The target is the phosphocarrier protein HPr, from the Terrabacteria group.

Target sequence: MIIVRHKVGLHARPAAMFVKTAIKYTSQITVENLCNQSEPVNAKSILGILSSGVEMNHQIQITAEGEDEEEAVAALCELIETNFGEAH

Starting nanobody, numbered sequentially along the chain: EVQVVESGGGLVQPGGSLRLSCAASGFSFGSYLYYLGWYRQAPGNQHERVAIIDRDGSTLYPDSVKGRFTISRDNAKNTGYLQMNSLKSEDTAVYYCAAKIRGDPGKKYWGQGTQVTVSS

Computed backbone of the complex, before any changes:
Amino acid sequence: MIIVRHKVGLHARPAAMFVKTAIKYTSQITVENLCNQSEPVNAKSILGILSSGVEMNHQIQITAEGEDEEEAVAALCELIETNFGEAH
Amino acid sequence: EVQVVESGGGLVQPGGSLRLSCAASGFSFGSYLYYLGWYRQAPGNQHERVAIIDRDGSTLYPDSVKGRFTISRDNAKNTGYLQMNSLKSEDTAVYYCAAKIRGDPGKKYWGQGTQVTVSS
């Protein structure tokens, strides 16, 4: 579980950066918003990510399965932890 | 076949306690579990997530149950638990466990539910 700290959550530029990062990997990657009632979504789908309704301070679960699953999770977690390249 | 089955529900007076169990089969908690969750649904409402425990042991609770409910798991018994203390009438619902496991990360495996009724 990881907390999204960006002021717009996982929308707009953060969502686009998240999806662009996820697409680099061959693994199947899902995101689930643990703070609302949405179902798990495909991390490589911008519409999926937007429909998950991830807002500031929401917790999410990222899962990846495939040859590069560890690298995929590490990259997506680092993107979130560095606040999508923005100052905290 | 992957299954989770809840047990331990019943009728209890306000202020009482219950412990729910979630027995898993067809997969191993220690090797395959991403997280185990407890959810509840009262008639006419959407389900509410009331506890999550991930593979690292980190937990998440909504404010409505924080401090009263405790999720745990025993990997050797392939069983999760929800300890519910200081129960209130608002806690009356059907309680479900759900598991998210390796092999189908877009899917959760739900139990059939166990009724918890808090009433005088």

All structures and outcomes here are computed rather than measured, reflecting a model's judgment of the interface.

Step 1. What happens with Ile52→Val in the binder's CDR2?

Prediction: The change is harmless, ranking about the same as the start. Isoleucine only grazes the target's Met1, and valine, one carbon smaller, does likewise. The starting design remains the baseline.

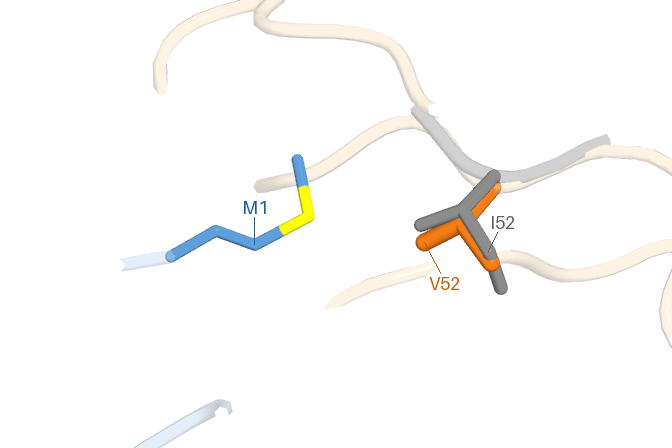
Ile52→Val beside target Met1, with the old side chain in gray, the new one in orange and the target in blue. The close-ups each come from a single predicted structure, whose polar contacts are dashed; a bond that most other predictions lack is treated as absent in the text.

Step 2. How does Ile101→Pro in CDR3 fare?

Prediction: It ranks far lower and is dropped. Ile101 makes only glancing contact with target Glu65, yet with proline the model cannot place the binder reliably. Proline restricts the backbone and lacks an amide hydrogen, so it may distort the loop that presents binder Arg102 and Gly103 to the target.

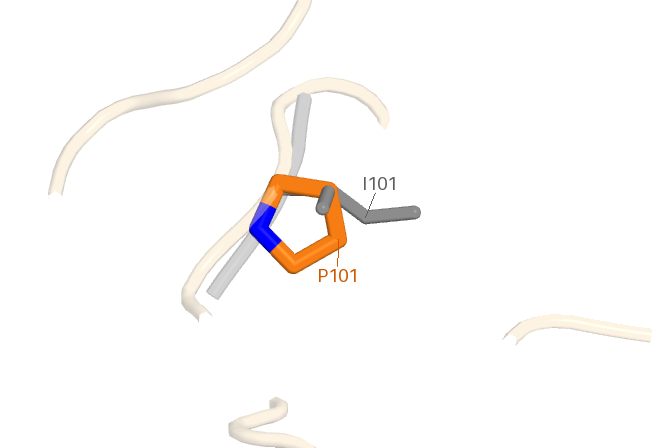
Ile101→Pro, with no target residue close enough to draw.

Step 3. What does Leu60→Phe do in CDR2?

Prediction: It is expected to enhance affinity, and it joins the baseline. Leucine rests against target Leu34 and Gln59. Phenylalanine keeps both and also reaches Met1 and Cys35, suggesting that its broad ring covers this mostly nonpolar patch more fully. Elsewhere, binder Arg49 gains a backbone hydrogen bond to target Gln37 and binder Ser58 meets Met1, although the losses include binder Tyr34's hold on target Glu65.

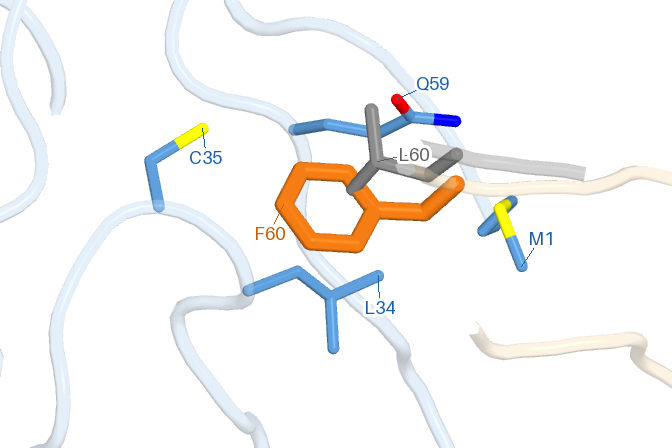
Leu60→Phe among target Met1, Leu34, Cys35 and Gln59.

Step 4. What comes of Tyr34→Leu/Phe60→Tyr, spanning CDR1 and CDR2?

Prediction: The pair is very harmful, and the baseline stays. Beforehand, binder Tyr34 lies against target Thr63 and Phe60 covers the patch around target Leu34. Afterward, no dependable binding arrangement emerges. Losing a ring at one site or adding a hydroxyl at the other could be responsible, and this step cannot separate them.

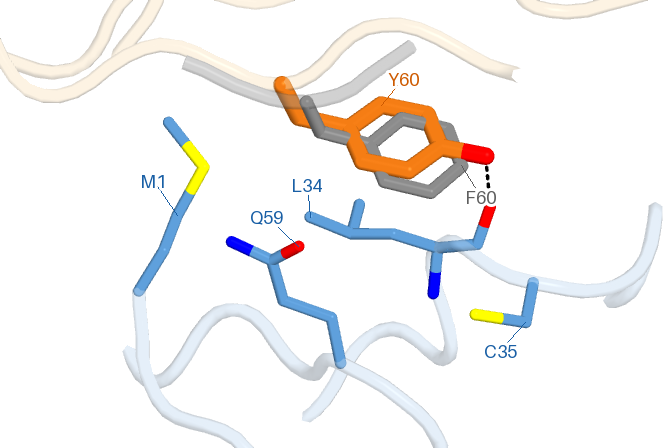
Phe60→Tyr with target Met1, Leu34, Cys35 and Gln59.

Step 5. Where does Gly106→Ala in CDR3 rank?

Prediction: Higher, so alanine is carried forward. Neither residue makes lasting contact with the target. However, binder Tyr34 regains its hydrogen bond and packing with target Glu65, and binder Pro105 settles against that glutamate too. Alanine allows fewer backbone shapes than glycine, so it may help indirectly by steadying the loop.

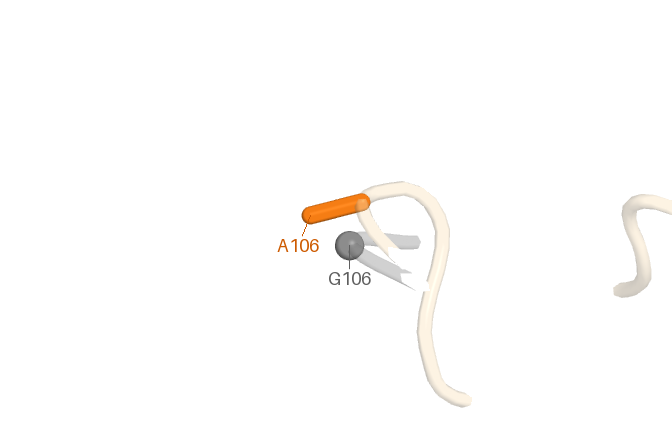
Gly106→Ala, with no target residue near enough to show.

Step 6. What about Gly103→Arg in the same loop?

Prediction: It is expected to reduce affinity sharply, and glycine stays. Gly103 makes a backbone hydrogen bond to target Glu65, whereas arginine hardly reaches that residue despite their opposite charges. Binder Tyr34 also shifts from Glu65 to target Ala64, and binder Lys100 loses a hydrogen bond to target Thr30. The loop probably needs glycine's small size or flexibility here to bring its backbone close.

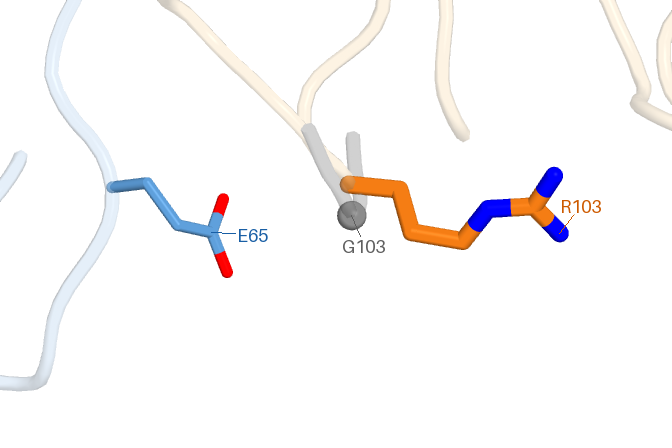
Gly103→Arg next to target Glu65.

Step 7. How does the design respond to Arg102→Asn in CDR3?

Prediction: It falls far below the baseline, which keeps its arginine. Arg102 lies along target Glu65 and forms a salt bridge with Glu69. With asparagine, the model finds no convincing complex. A short, neutral side chain seems a poor substitute for a long, positive one at this acidic spot.

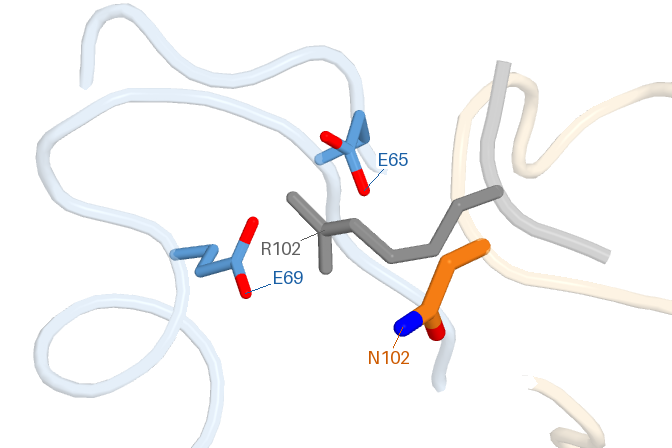
Arg102→Asn with target Glu65 and Glu69.

Step 8. What does Tyr34→Leu do by itself?

Prediction: The change is harmful and is set aside. Binder Tyr34 touches target Thr63 and Glu65 and hydrogen bonds to the latter. Leucine, shorter and without a hydroxyl, keeps only Thr63. Binder Lys100 and Pro105 also lose their respective links to target Thr30 and Gln28. This change may therefore have contributed to step 4, though that does not clear Tyr60.

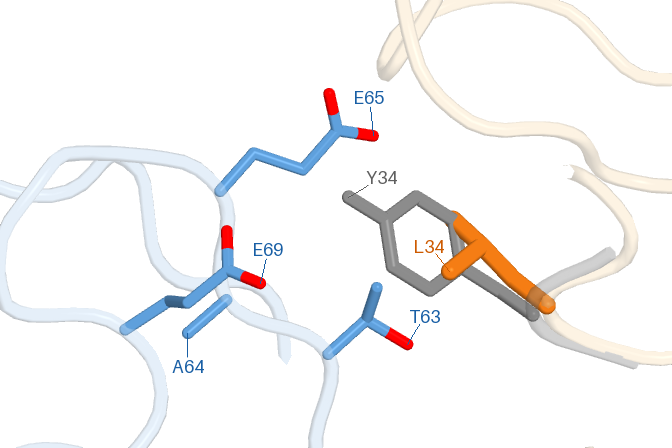
Tyr34→Leu near target Thr63, Ala64, Glu65 and Glu69.

Step 9. What follows from Ser58→Lys/Pro105→Ile, in CDR2 and CDR3?

Prediction: The pair ranks higher, and both changes enter the baseline. Lys58 sits against target Met1, as serine did. Pro105 touched target Gln28 and Glu65, and isoleucine extends that footprint to Ile29, Thr30, Thr63 and Ala64. Binder Lys100 trades its hydrogen bond with Thr30 for contact with Thr63.

A branched side chain spreading over the target's strands is a plausible explanation, but lysine also adds positive charge toward an acidic target. Neither change can take the credit alone.

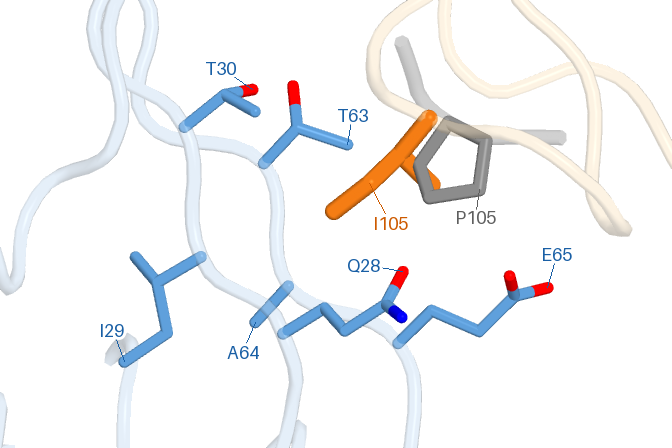
Pro105→Ile with target Gln28, Ile29, Thr30, Thr63, Ala64 and Glu65.

Step 10. How does Arg102→His compare with the baseline?

Prediction: It ranks lower, so arginine remains. In this baseline, Arg102 forms salt bridges with both target Glu65 and Glu69. Histidine touches and hydrogen bonds to Glu65 but makes neither bridge, and binder Tyr34 loses its own bond to Glu65. Histidine is shorter and mostly uncharged, so this result, like asparagine's, points to a need for reach and charge.

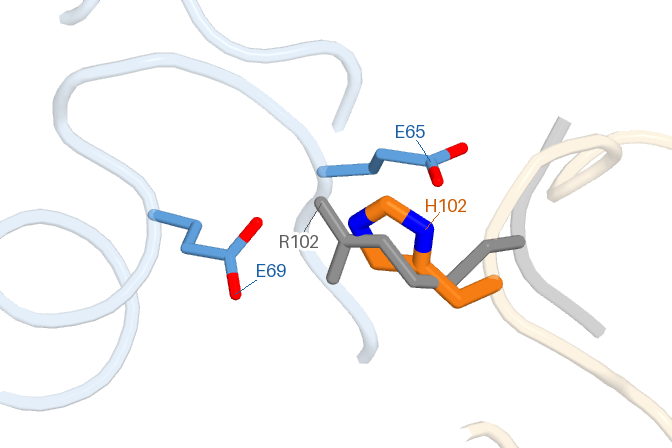
Arg102→His beside target Glu65 and Glu69.

Step 11. What is the effect of Tyr35→Arg/Lys100→Leu, in CDR1 and CDR3?

Prediction: A large loss of affinity is expected, and neither change is kept. Arg35 replaces tyrosine's hydrogen bond to target Glu32 with a salt bridge and still touches Gln61. Leu100 gives up lysine's contact with target Thr63. Binder Lys108 gains a bridge to target Glu39, but binder Tyr34 and Asp54 lose hydrogen bonds and Lys58 leaves target Met1. Either change could lie behind the drop.

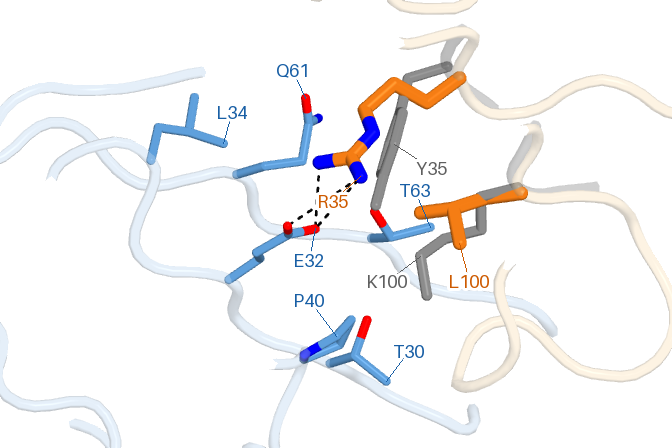
Tyr35→Arg/Lys100→Leu among target Thr30, Glu32, Leu34, Pro40, Gln61 and Thr63.

Step 12. How does Tyr34→Leu fare with Lys58 and Ile105 now in the binder?

Prediction: It ranks lower again, and tyrosine is retained. Leucine loses the packing and hydrogen bond with target Glu65 and only skims Thr63. Seeing this in two backgrounds strengthens the inference that the site favors tyrosine's ring and polar tip.

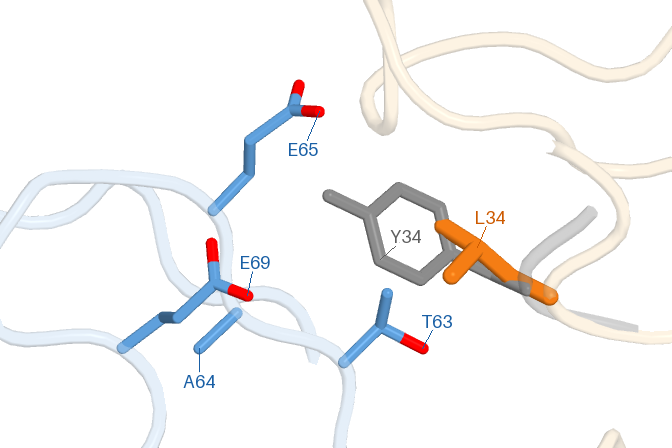
Tyr34→Leu alongside target Thr63, Ala64, Glu65 and Glu69.

Step 13. What happens with Arg55→Gly in CDR2?

Prediction: This change is harmful, leaving the baseline as it is. Arg55 only brushes target Glu69, and glycine has no stable contact. Other losses follow: binder Asp54's hydrogen bond to the backbone of target Met1, Lys58's contact with Met1, and Lys100's with target Thr63. Glycine may loosen CDR2, and removing a positive charge may weaken longer-range attraction.

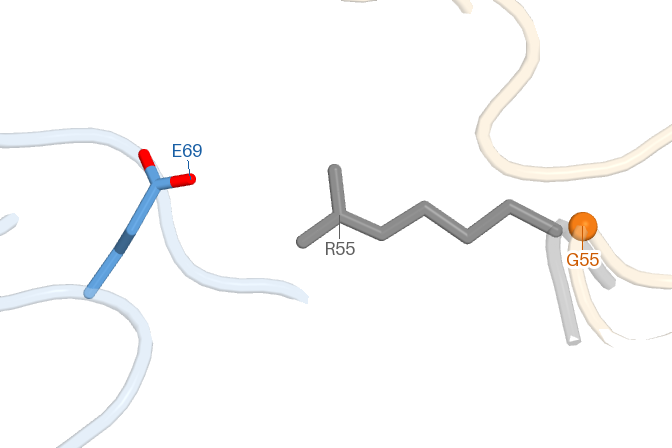
Arg55→Gly near target Glu69.

Step 14. What does Phe60→Leu, a return to the starting residue, do?

Prediction: The design ranks far lower, so phenylalanine stays. Leucine holds target Leu34 and Gln59 but gives up Met1 and Cys35, mirroring step 3. Binder Ile52 also loses its packing against Met1, and Arg102 its bridge to target Glu65. New contacts with target Glu32 and Glu39 apparently do not compensate.

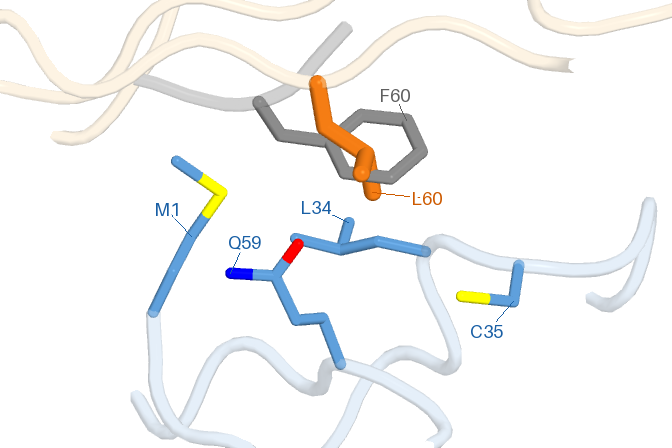
Phe60→Leu with target Met1, Leu34, Cys35 and Gln59.

Step 15. And Phe60→Met at the same position?

Prediction: Methionine is expected to reduce affinity greatly and is not adopted. Like leucine, it reaches only target Leu34 and Gln59. Binder Arg49 also loses its hydrogen bond to the backbone of target Asn33. Being hydrophobic appears insufficient here, and a flat, rigid ring is probably what spans the gap to target Met1 and Cys35.

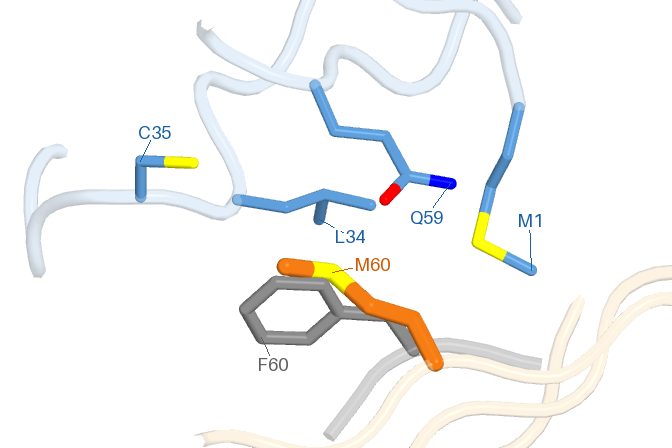
Phe60→Met amid target Met1, Leu34, Cys35 and Gln59.

Step 16. Where does Lys108→Thr, near the end of CDR3, land?

Prediction: Below the baseline, so it is discarded. Lysine forms a salt bridge with target Glu32 and leans on Pro40. Threonine maintains neither, and binder Lys100 slips off target Thr63. The small, neutral residue presumably lacks both the length and the charge for this position.

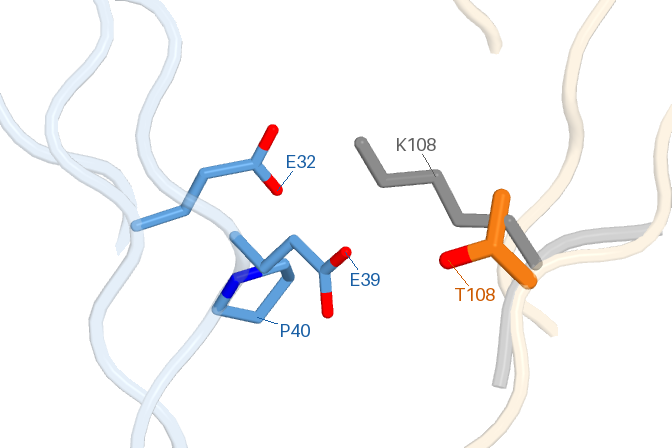
Lys108→Thr near target Glu32, Glu39 and Pro40.

Step 17. What does Ile52→Val do on the current baseline?

Prediction: This time it is helpful, and valine is carried forward. Both residues pack against target Met1 and no other contact changes, so the contacts do not explain the gain. Since step 1, the binder has acquired Lys58 and Phe60, which also touch Met1. The smaller residue may fit those surroundings better.

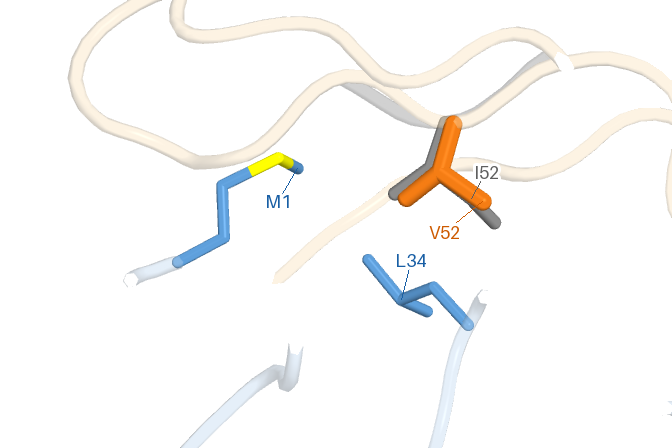
Ile52→Val beside target Met1 and Leu34.

Step 18. How does Lys108→Phe play out?

Prediction: It is strongly harmful, and lysine remains. The ring lies against target Glu32 and Pro40 but cannot form the salt bridge. Binder Tyr35 gains packing with Glu32 and binder Tyr39 a hydrogen bond to it, without rescuing the design. Together with threonine's result, this suggests that pairing the glutamate's charge matters more than adding contact around it.

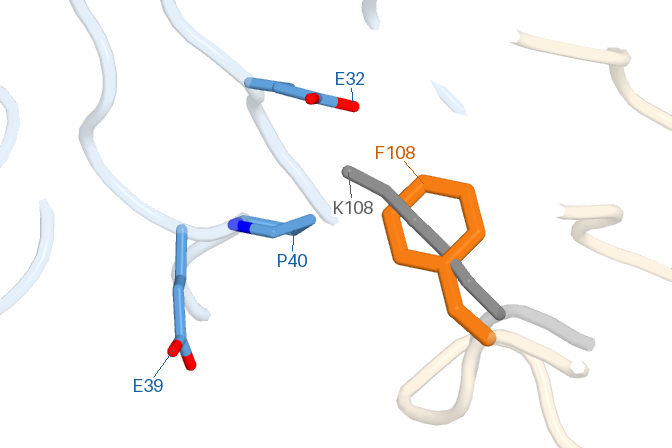
Lys108→Phe with target Glu32, Glu39 and Pro40.

Step 19. What does Tyr35→Arg do alone?

Prediction: It ranks far lower and is dropped, showing that it can do harm without step 11's Leu100. Arginine again bridges to target Glu32 and touches Gln61, while binder Asp54 loses its hydrogen bond to target Met1 and Lys100 leaves target Thr63. Binder Arg49 and Lys108 already pair with Glu32, so another positive group may crowd or repel them.

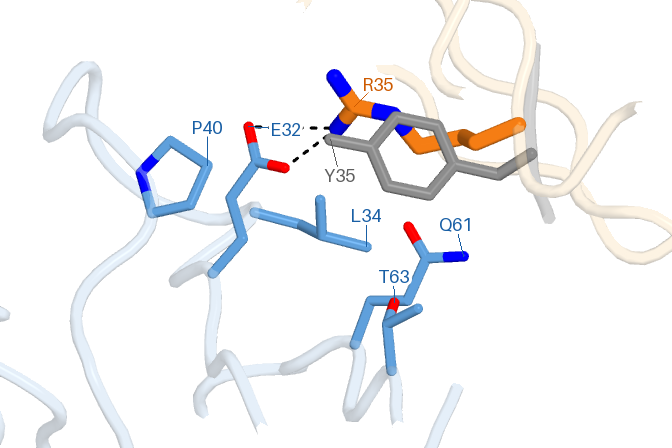
Tyr35→Arg among target Glu32, Leu34, Pro40, Gln61 and Thr63.

The best design is the baseline from step 17, carrying Ile52→Val/Ser58→Lys/Leu60→Phe/Pro105→Ile/Gly106→Ala. It ranks far higher than the start, and its interface is predicted with confidence.

Final sequence: EVQVVESGGGLVQPGGSLRLSCAASGFSFGSYLYYLGWYRQAPGNQHERVAVIDRDGKTFYPDSVKGRFTISRDNAKNTGYLQMNSLKSEDTAVYYCAAKIRGDIAKKYWGQGTQVTVSS

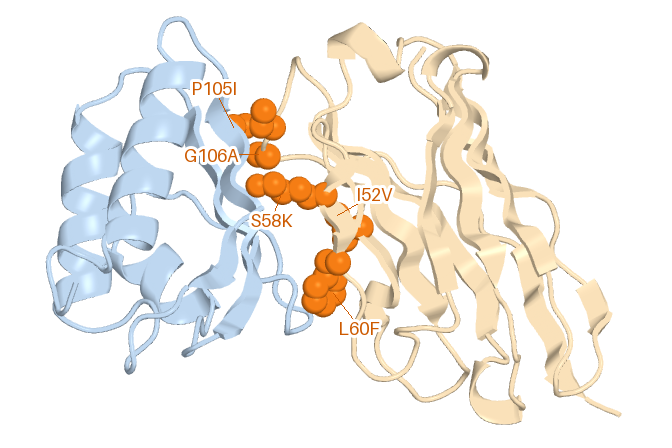
The whole final complex, with the target in pale blue, the binder in pale orange and side chains that differ from the start as orange spheres.

So what does this target want from a binder? At the patch formed by target Met1, Leu34, Cys35 and Gln59, the predictions favor phenylalanine at binder position 60, well above leucine or methionine in the later designs. Binder Val52, Asp54 and Lys58 gather around Met1 too, with valine preferred only in that later setting. Across the target's strands, the predictions favor a branched, nonpolar Ile105, although it is tested only together with Lys58. Alanine at binder position 106 appears to help indirectly.

The target's glutamates call for particular partners. At Glu65 and Glu69, the predictions favor the binder's long, positive Arg102, its hydrogen-bonding Tyr34 and a Gly103 that lets the backbone approach. At target Glu32, they favor a positive Lys108 and a neutral Tyr35. Framework Arg49, which is never varied, also bridges to Glu32 and bonds to the backbone of the adjoining target loop.

The predictions argue against removing the charge at binder positions 102 or 108, and against leucine at 34 or arginine at 35. They also disfavor changes likely to reshape the binding loops: proline at 101, arginine at 103 and glycine at 55. On this acidic surface, positive charge seems to help only where there is room for it.